Tuning a minibinder against the flagellar export chaperone FliS

The surface covered by this binder lies along two neighbouring helices of FliS, a flagellar export chaperone from Gammaproteobacteria. Leucines and isoleucines run down its middle, with polar and charged residues around them. The starting binder, 66 residues long, met it mainly with the second and third of its three helices. All structures and binding outcomes here were computed, and none was measured experimentally.

Target sequence: MRRAIKMYNHMNAQTQLTDASPHKVIQLLMAGAIDRLIKVSAMMENGSGNYHDTLANAIDIILALNSALDMEKGGEISENLNALYDYMQLQLVQANIEKDHKKVDEVVELIKTIKDGWDQISDQV

Starting binder: MSEPKRRAAEARRRLEEVIERLIAEPPVREMADGLKRSLETATDDEAILLLAMAEILEAIVERRAQ

This is the structural model for those sequences.
Amino acid sequence: MRRAIKMYNHMNAQTQLTDASPHKVIQLLMAGAIDRLIKVSAMMENGSGNYHDTLANAIDIILALNSALDMEKGGEISENLNALYDYMQLQLVQANIEKDHKKVDEVVELIKTIKDGWDQISDQV
Amino acid sequence: MSEPKRRAAEARRRLEEVIERLIAEPPVREMADGLKRSLETATDDEAILLLAMAEILEAIVERRAQ
Repeated sequence: MRRAIKMYNHMNAQTQLTDASPHKVIQLLMAGAIDRLIKVSAMMENGSGNYHDTLANAIDIILALNSALDMEKGGEISENLNALYDYMQLQLVQANIEKDHKKVDEVVELIKTIKDGWDQISDQV
Repeated sequence: MSEPKRRAAEARRRLEEVIERLIAEPPVREMADGLKRSLETATDDEAILLLAMAEILEAIVERRAQ
């Protein structure tokens, strides 16, 4: 969890999250990845702008989400999530190779689906 | 009774339905089996998250079919 806070703070130099709950930090990381990937998709589709730094930042956020999955019990839920985040990273790498913005859009929808479930979870106890 | 418990009960029911369909899909069968095992000991919050993962697997299968 401290690692996810550090990733968010590095990516958002004007905002320091020192008191955010683990649940809130994950919410902010998911929102940050979605925002960046929406911009990447638009730039990729229009052929305008240099999206590569924004894409690299989004991939780093997904890596941080993958690292923040530390389920103390069993590990099967963590393994399931790890596999899905790995799929997302591979899709983004392939999207960049092919210049296929639709693969980026797919990853946006997958992260939104996870975030919807995450937003319903209690952040206490 | 409580809204969070009602949501979790609904998520568990939907998750069982989705898992049964996904187990019949070879590309995602191993992951669907993993979700089924995780559900056996899942807390209410974990069941909600497992449903989100199952929905992702459905989306992956649907896109591959196109």

Each candidate was made by mutating the parent sequence, meaning the best binder so far, and was judged against it.

1. A59K was predicted to stabilize the complex. On binder helix 3, Ala59 had only grazed the target's Leu110, whereas lysine lay against both Leu110 and Thr113. Lysine has a long hydrocarbon stem beneath its charge, which probably covered surface that alanine could not reach. The mutation was kept.

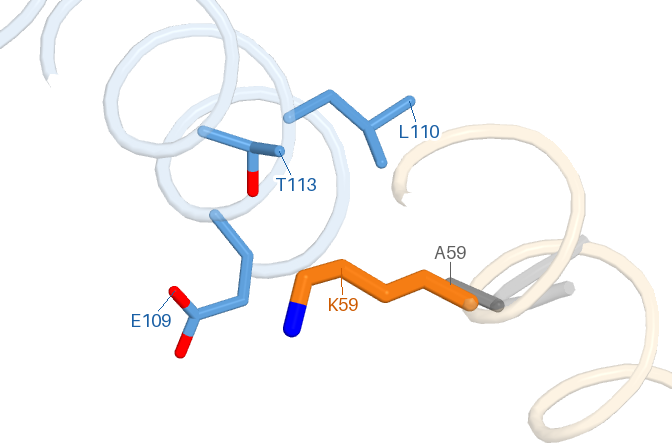
A59K with the old side chain in gray, the new one in orange, and target residues Glu109, Leu110 and Thr113 in blue. In every panel, a dashed line is a polar contact in that particular model; the text counts only contacts that most of the models share.

2. A52L was expected to reduce affinity sharply. The binder's Ala52, on helix 3, had rested against target Ile114, and with leucine the binder could no longer be placed reliably. The likely reason is that the helices approached too closely here for a bulkier side chain, even a hydrophobic one.

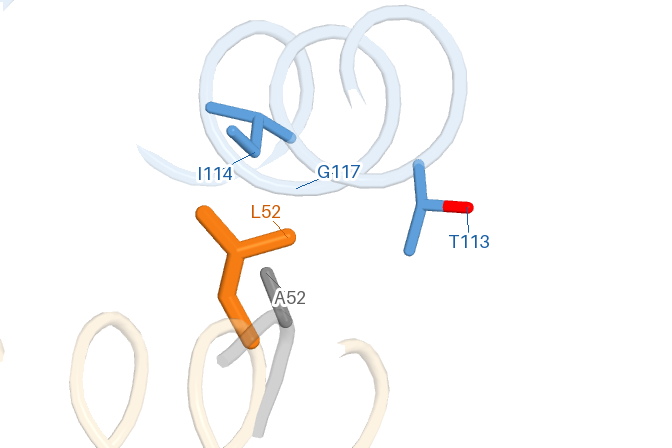
A52L beside target residues Thr113, Ile114 and Gly117.

3. R37E+E46A was predicted to destabilize the complex greatly. On binder helix 2, Arg37 had formed a salt bridge with target Glu76, while its replacement found no lasting partner. On helix 3, residue 46 shifted its contact from target Ile77 to Glu76. New hydrogen bonds from the binder's Thr43 and Lys59 did not compensate. Reversing a charge near Glu76 is a plausible cause, though neither mutation was tested alone.

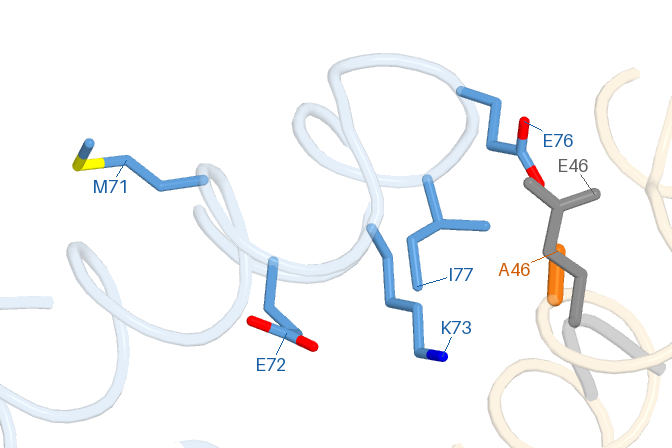
E46A with target residues Lys73, Glu76 and Ile77 among those drawn.

4. With I56V, the prediction was a large enhancement of affinity. Valine on helix 3 touched the same target residues as isoleucine had: Leu84, Leu110, Thr113 and Ile114. Around it, binder Leu57 reached target Leu84, binder Ile60 reached Leu110, and binder Lys59 formed a salt bridge with Glu109, although binder Arg7 lost its hydrogen bond to the target backbone at Gln120. Removing one carbon may have let the helix settle more snugly. Valine joined the parent sequence.

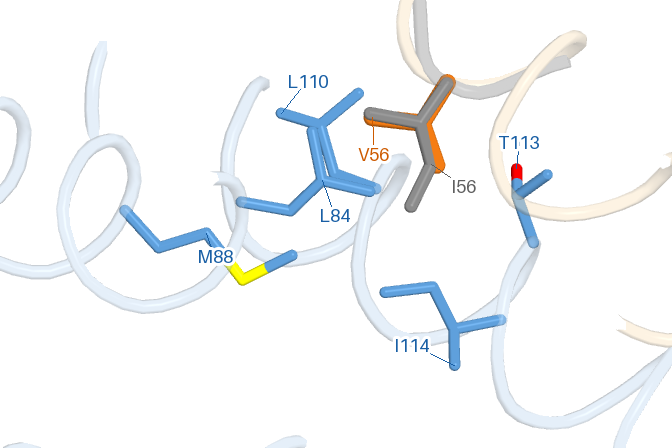
I56V among target residues Leu84, Met88, Leu110, Thr113 and Ile114.

5. K36R+M53E was expected to hurt. Position 36 on helix 2 made no consistent contact with either side chain. Met53, on binder helix 3, had nestled against target Asn80, Leu81 and Leu84. Glutamate hydrogen-bonded to Asn80 but put a charge beside the leucines, where shedding water is probably costly. The binder's Met31, Leu35 and Ser38 also lost contacts with target Ala83 or Asn80, with Ser38 turning to Glu76.

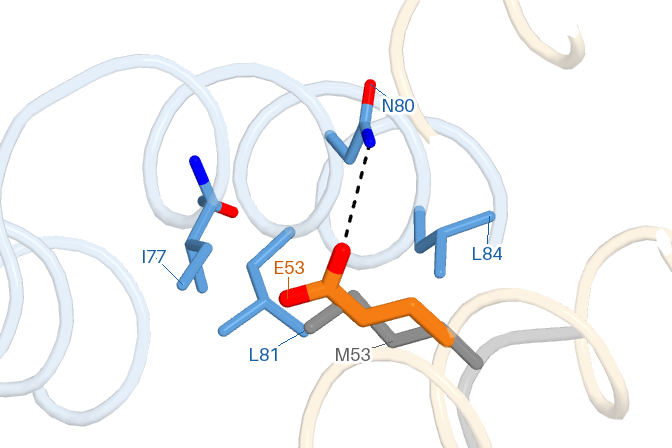
M53E facing target residues Ile77, Asn80, Leu81 and Leu84.

6. M53E+E55K was predicted to destabilize the complex severely. The binder's Glu53 again bonded to target Asn80 while lying against the leucines, and helix 2 lost the same contacts. Lys55, on binder helix 3, leaned on target Thr113, which the original glutamate had only brushed. That added contact evidently could not rescue the pair.

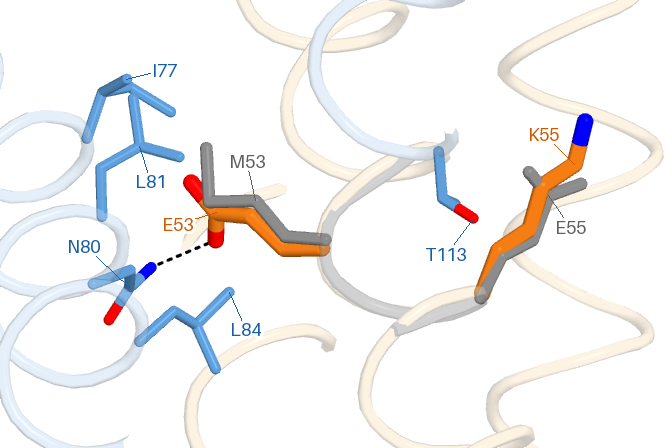
M53E+E55K with target residues Ile77, Asn80, Leu81, Leu84 and Thr113.

7. On its own, M53E was expected to reduce affinity. Glutamate remained against target Leu81 and Leu84 but gave up methionine's contact with Asn80, and the same helix 2 contacts disappeared. This mutation was therefore enough to cause a setback, which suggests that the patch prefers an uncharged, greasy partner.

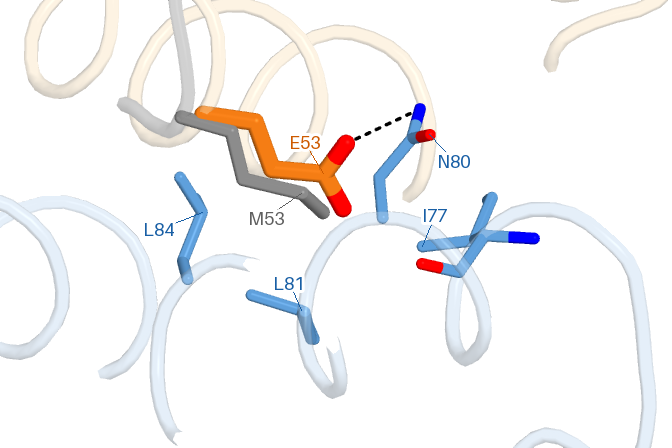
M53E alone, near target residues Ile77, Asn80, Leu81 and Leu84.

8. E55K alone was predicted to leave affinity essentially unchanged. Lysine made fuller contact with target Thr113 and binder Arg7 regained its hydrogen bond, while binder Leu57 parted from target Leu84. The contacts do not explain why a mutation neutral by itself deepened the loss from M53E. The parent sequence kept its glutamate.

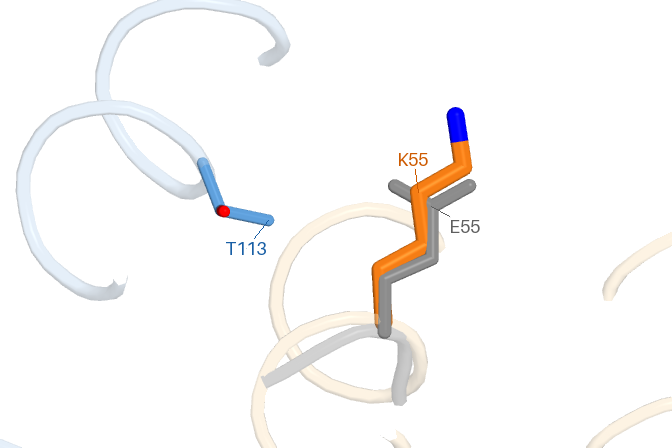
E55K next to target residue Thr113.

9. R37P+I60L was expected to hurt badly. Residue 37 skimmed target Glu76 before and after, and leucine on helix 3 retained isoleucine's contacts with target Tyr87 and Leu110. The binder's Arg63 lost a hydrogen bond to the backbone of target Lys102. Proline tends to break helices and may have disturbed helix 2, but the leucine's different shape could also have contributed.

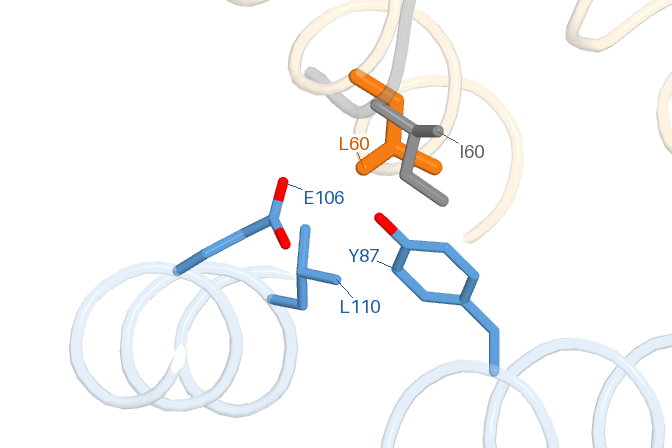
I60L alongside target residues Tyr87, Glu106 and Leu110.

10. For G34L+S38R, a large destabilization of the complex was predicted. On binder helix 2, Gly34 had sat just within reach of target Asn80, and Ser38 had hydrogen-bonded to it. No dependable binding arrangement emerged after the change. Two large side chains a turn apart may have crowded this close approach, though their effects cannot be separated.

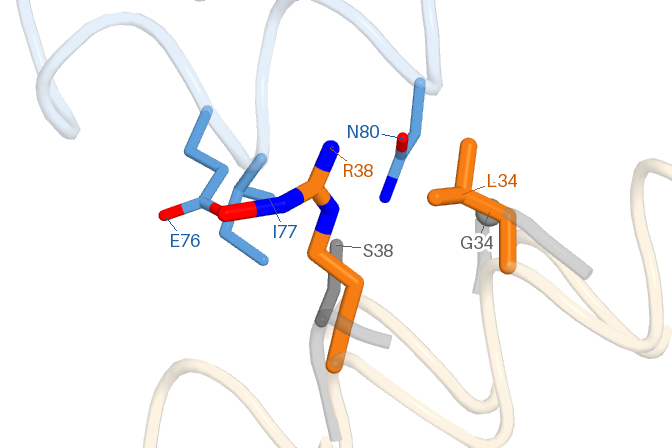
G34L+S38R opposite target residues Glu76, Ile77 and Asn80.

11. L49R was expected to reduce affinity drastically. Leu49, on binder helix 3, had touched target Trp118, and arginine left the binder's position uncertain. A long, charged side chain was presumably a poor match for this largely hydrophobic spot.

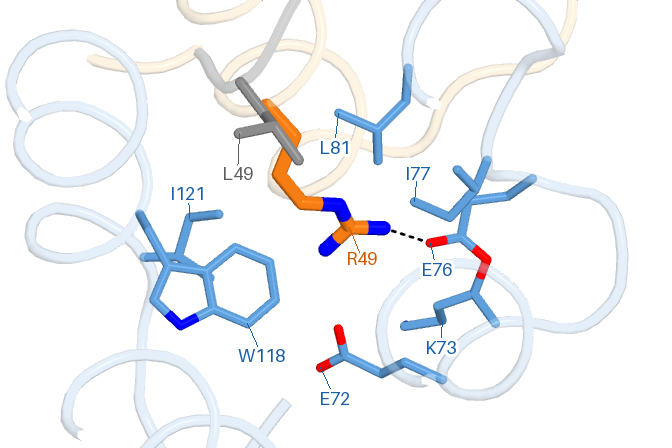
L49R with nearby target residues including Ile77, Leu81, Trp118 and Ile121.

12. V56T was predicted to destabilize the complex. Threonine held on to target Leu84 and Leu110 but lost valine's contacts with Thr113 and Ile114. The two side chains are nearly the same size, with a hydroxyl replacing a methyl group, so polarity is the likely culprit. Together with I56V, this suggests a site that favors something both compact and nonpolar.

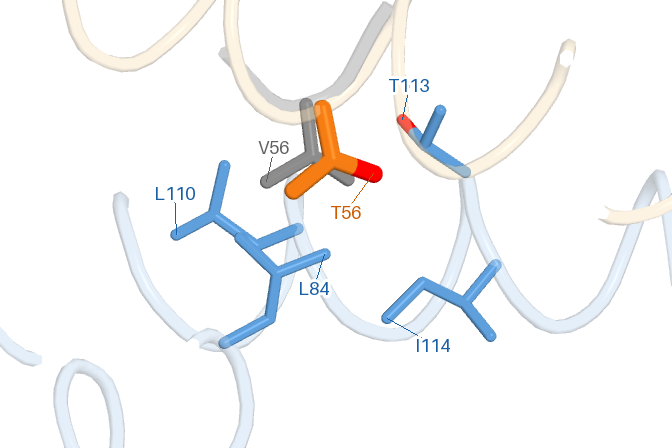
V56T amid target residues Leu84, Leu110, Thr113 and Ile114.

13. P27E+G34S was expected to help. Residue 27, in a binder loop, had no persistent target contact in either form. Serine at 34 hydrogen-bonded to target Glu76 and Asn80, where glycine had offered only a glancing touch. Binder Ser38 traded its bond to Asn80 for contact with target Ile77, and binder Met31 moved from target Ala83 to Asn80 and Leu84. The serine offers the more visible explanation, but the loop mutation may have mattered too. Both were carried forward.

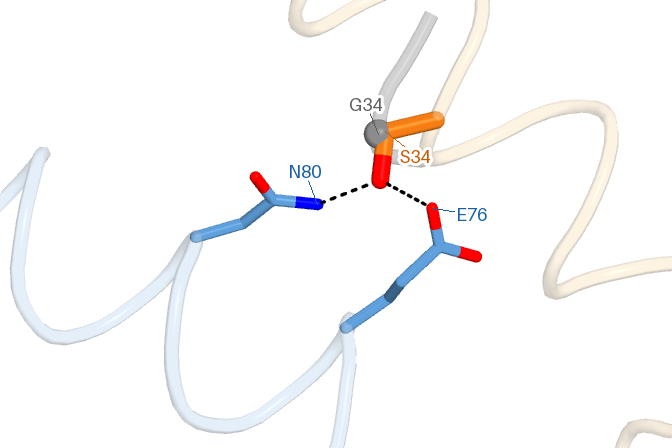
G34S beside target residues Glu76 and Asn80.

14. D45M was predicted to reduce affinity. Near the start of helix 3, methionine met target Ile121 just as aspartate had, while the binder's Arg7 and Ala52 lost touch with target Gln120 and Ile114, respectively. The longer side chain may have nudged the binder out of position.

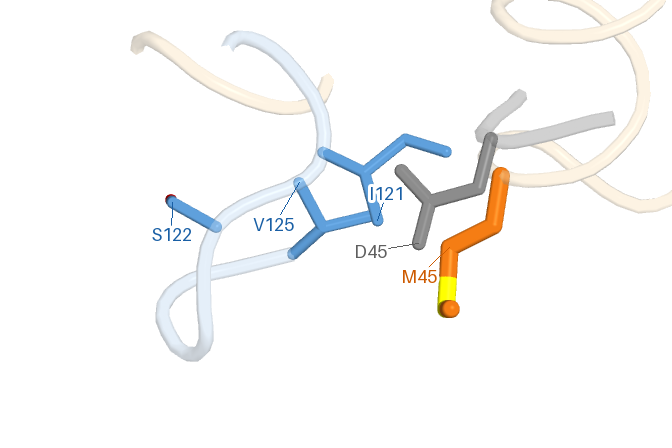
D45M near target residues Ile121, Ser122 and Val125.

15. L49M was expected neither to help nor to hurt. In this parent sequence, leucine made only light contact with target Ile77, Leu81 and Ile121, while methionine settled against Gly117, Trp118 and Ile121. Unlike arginine, either hydrophobic residue seemed acceptable, but closer contact brought no clear benefit and leucine stayed.

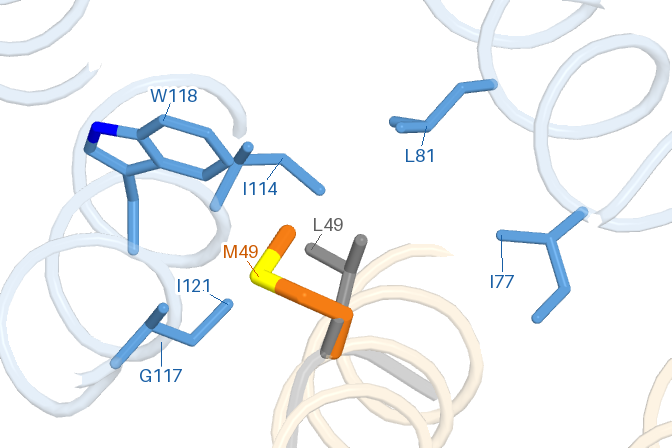
L49M surrounded by target residues Ile77, Leu81, Ile114, Gly117, Trp118 and Ile121.

16. R7E+I60V was predicted to destabilize the complex. On binder helix 1, glutamate scarcely reached target Gln120, where arginine had rested. Valine at 60 kept target Tyr87 but fell short of Leu110. Either loss might account for the result, as both side chains were shortened together.

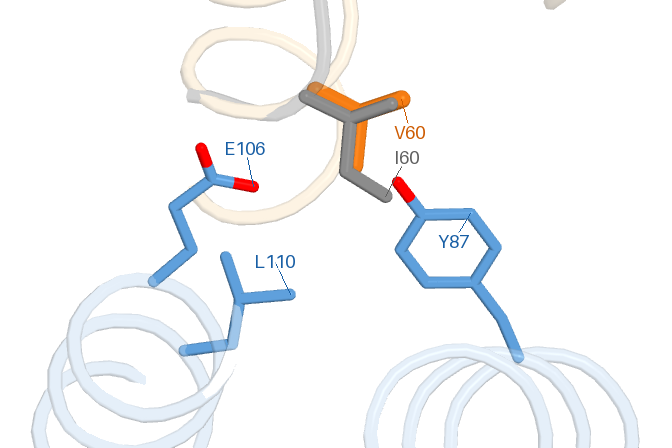
I60V with target residues Tyr87, Glu106 and Leu110.

The best design was candidate 13, carrying P27E+G34S+I56V+A59K. Together these mutations were predicted to stabilize the complex greatly relative to the start.

Final binder: MSEPKRRAAEARRRLEEVIERLIAEPEVREMADSLKRSLETATDDEAILLLAMAEVLEKIVERRAQ

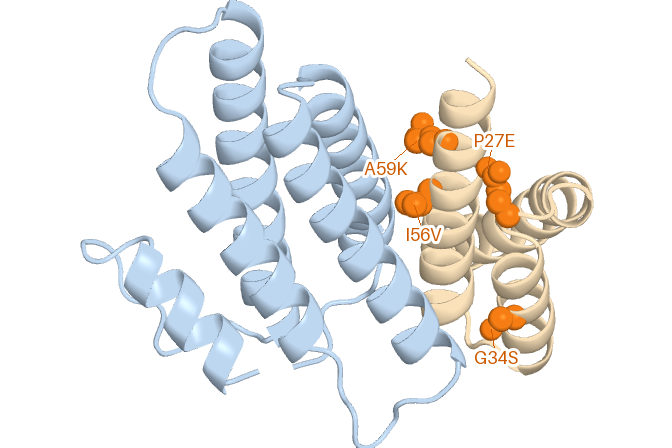
The whole final complex, with the target in pale blue, the binder in pale orange and the side chains that differ from the start as orange spheres.

Against this face of FliS, the predictions favored a closely fitted hydrophobic stripe on binder helix 3: a small Ala52 against target Ile114, an uncharged Met53 against Leu81 and Leu84, and a compact, nonpolar Val56 between Leu84 and Leu110. Binder Ile60 extended the stripe to target Tyr87, and position 49 accepted leucine or methionine.

At the edges, the favored design used long basic side chains, with binder Lys59 lying over target Leu110 and Thr113, and binder Arg37 and Arg63 forming salt bridges with target Glu106 in the case of Arg63 and Glu76 in the case of Arg37. Small serines at binder positions 34 and 38 faced target Glu76, Ile77 and Asn80.

The predictions argued against bulk at binder position 52, arginine at 49, glutamate at 53, a hydroxyl at 56 and methionine at 45. Large residues at 34 and 38, proline or glutamate at 37, and replacements at 7 and 60 also fared poorly, although these were tested only in pairs.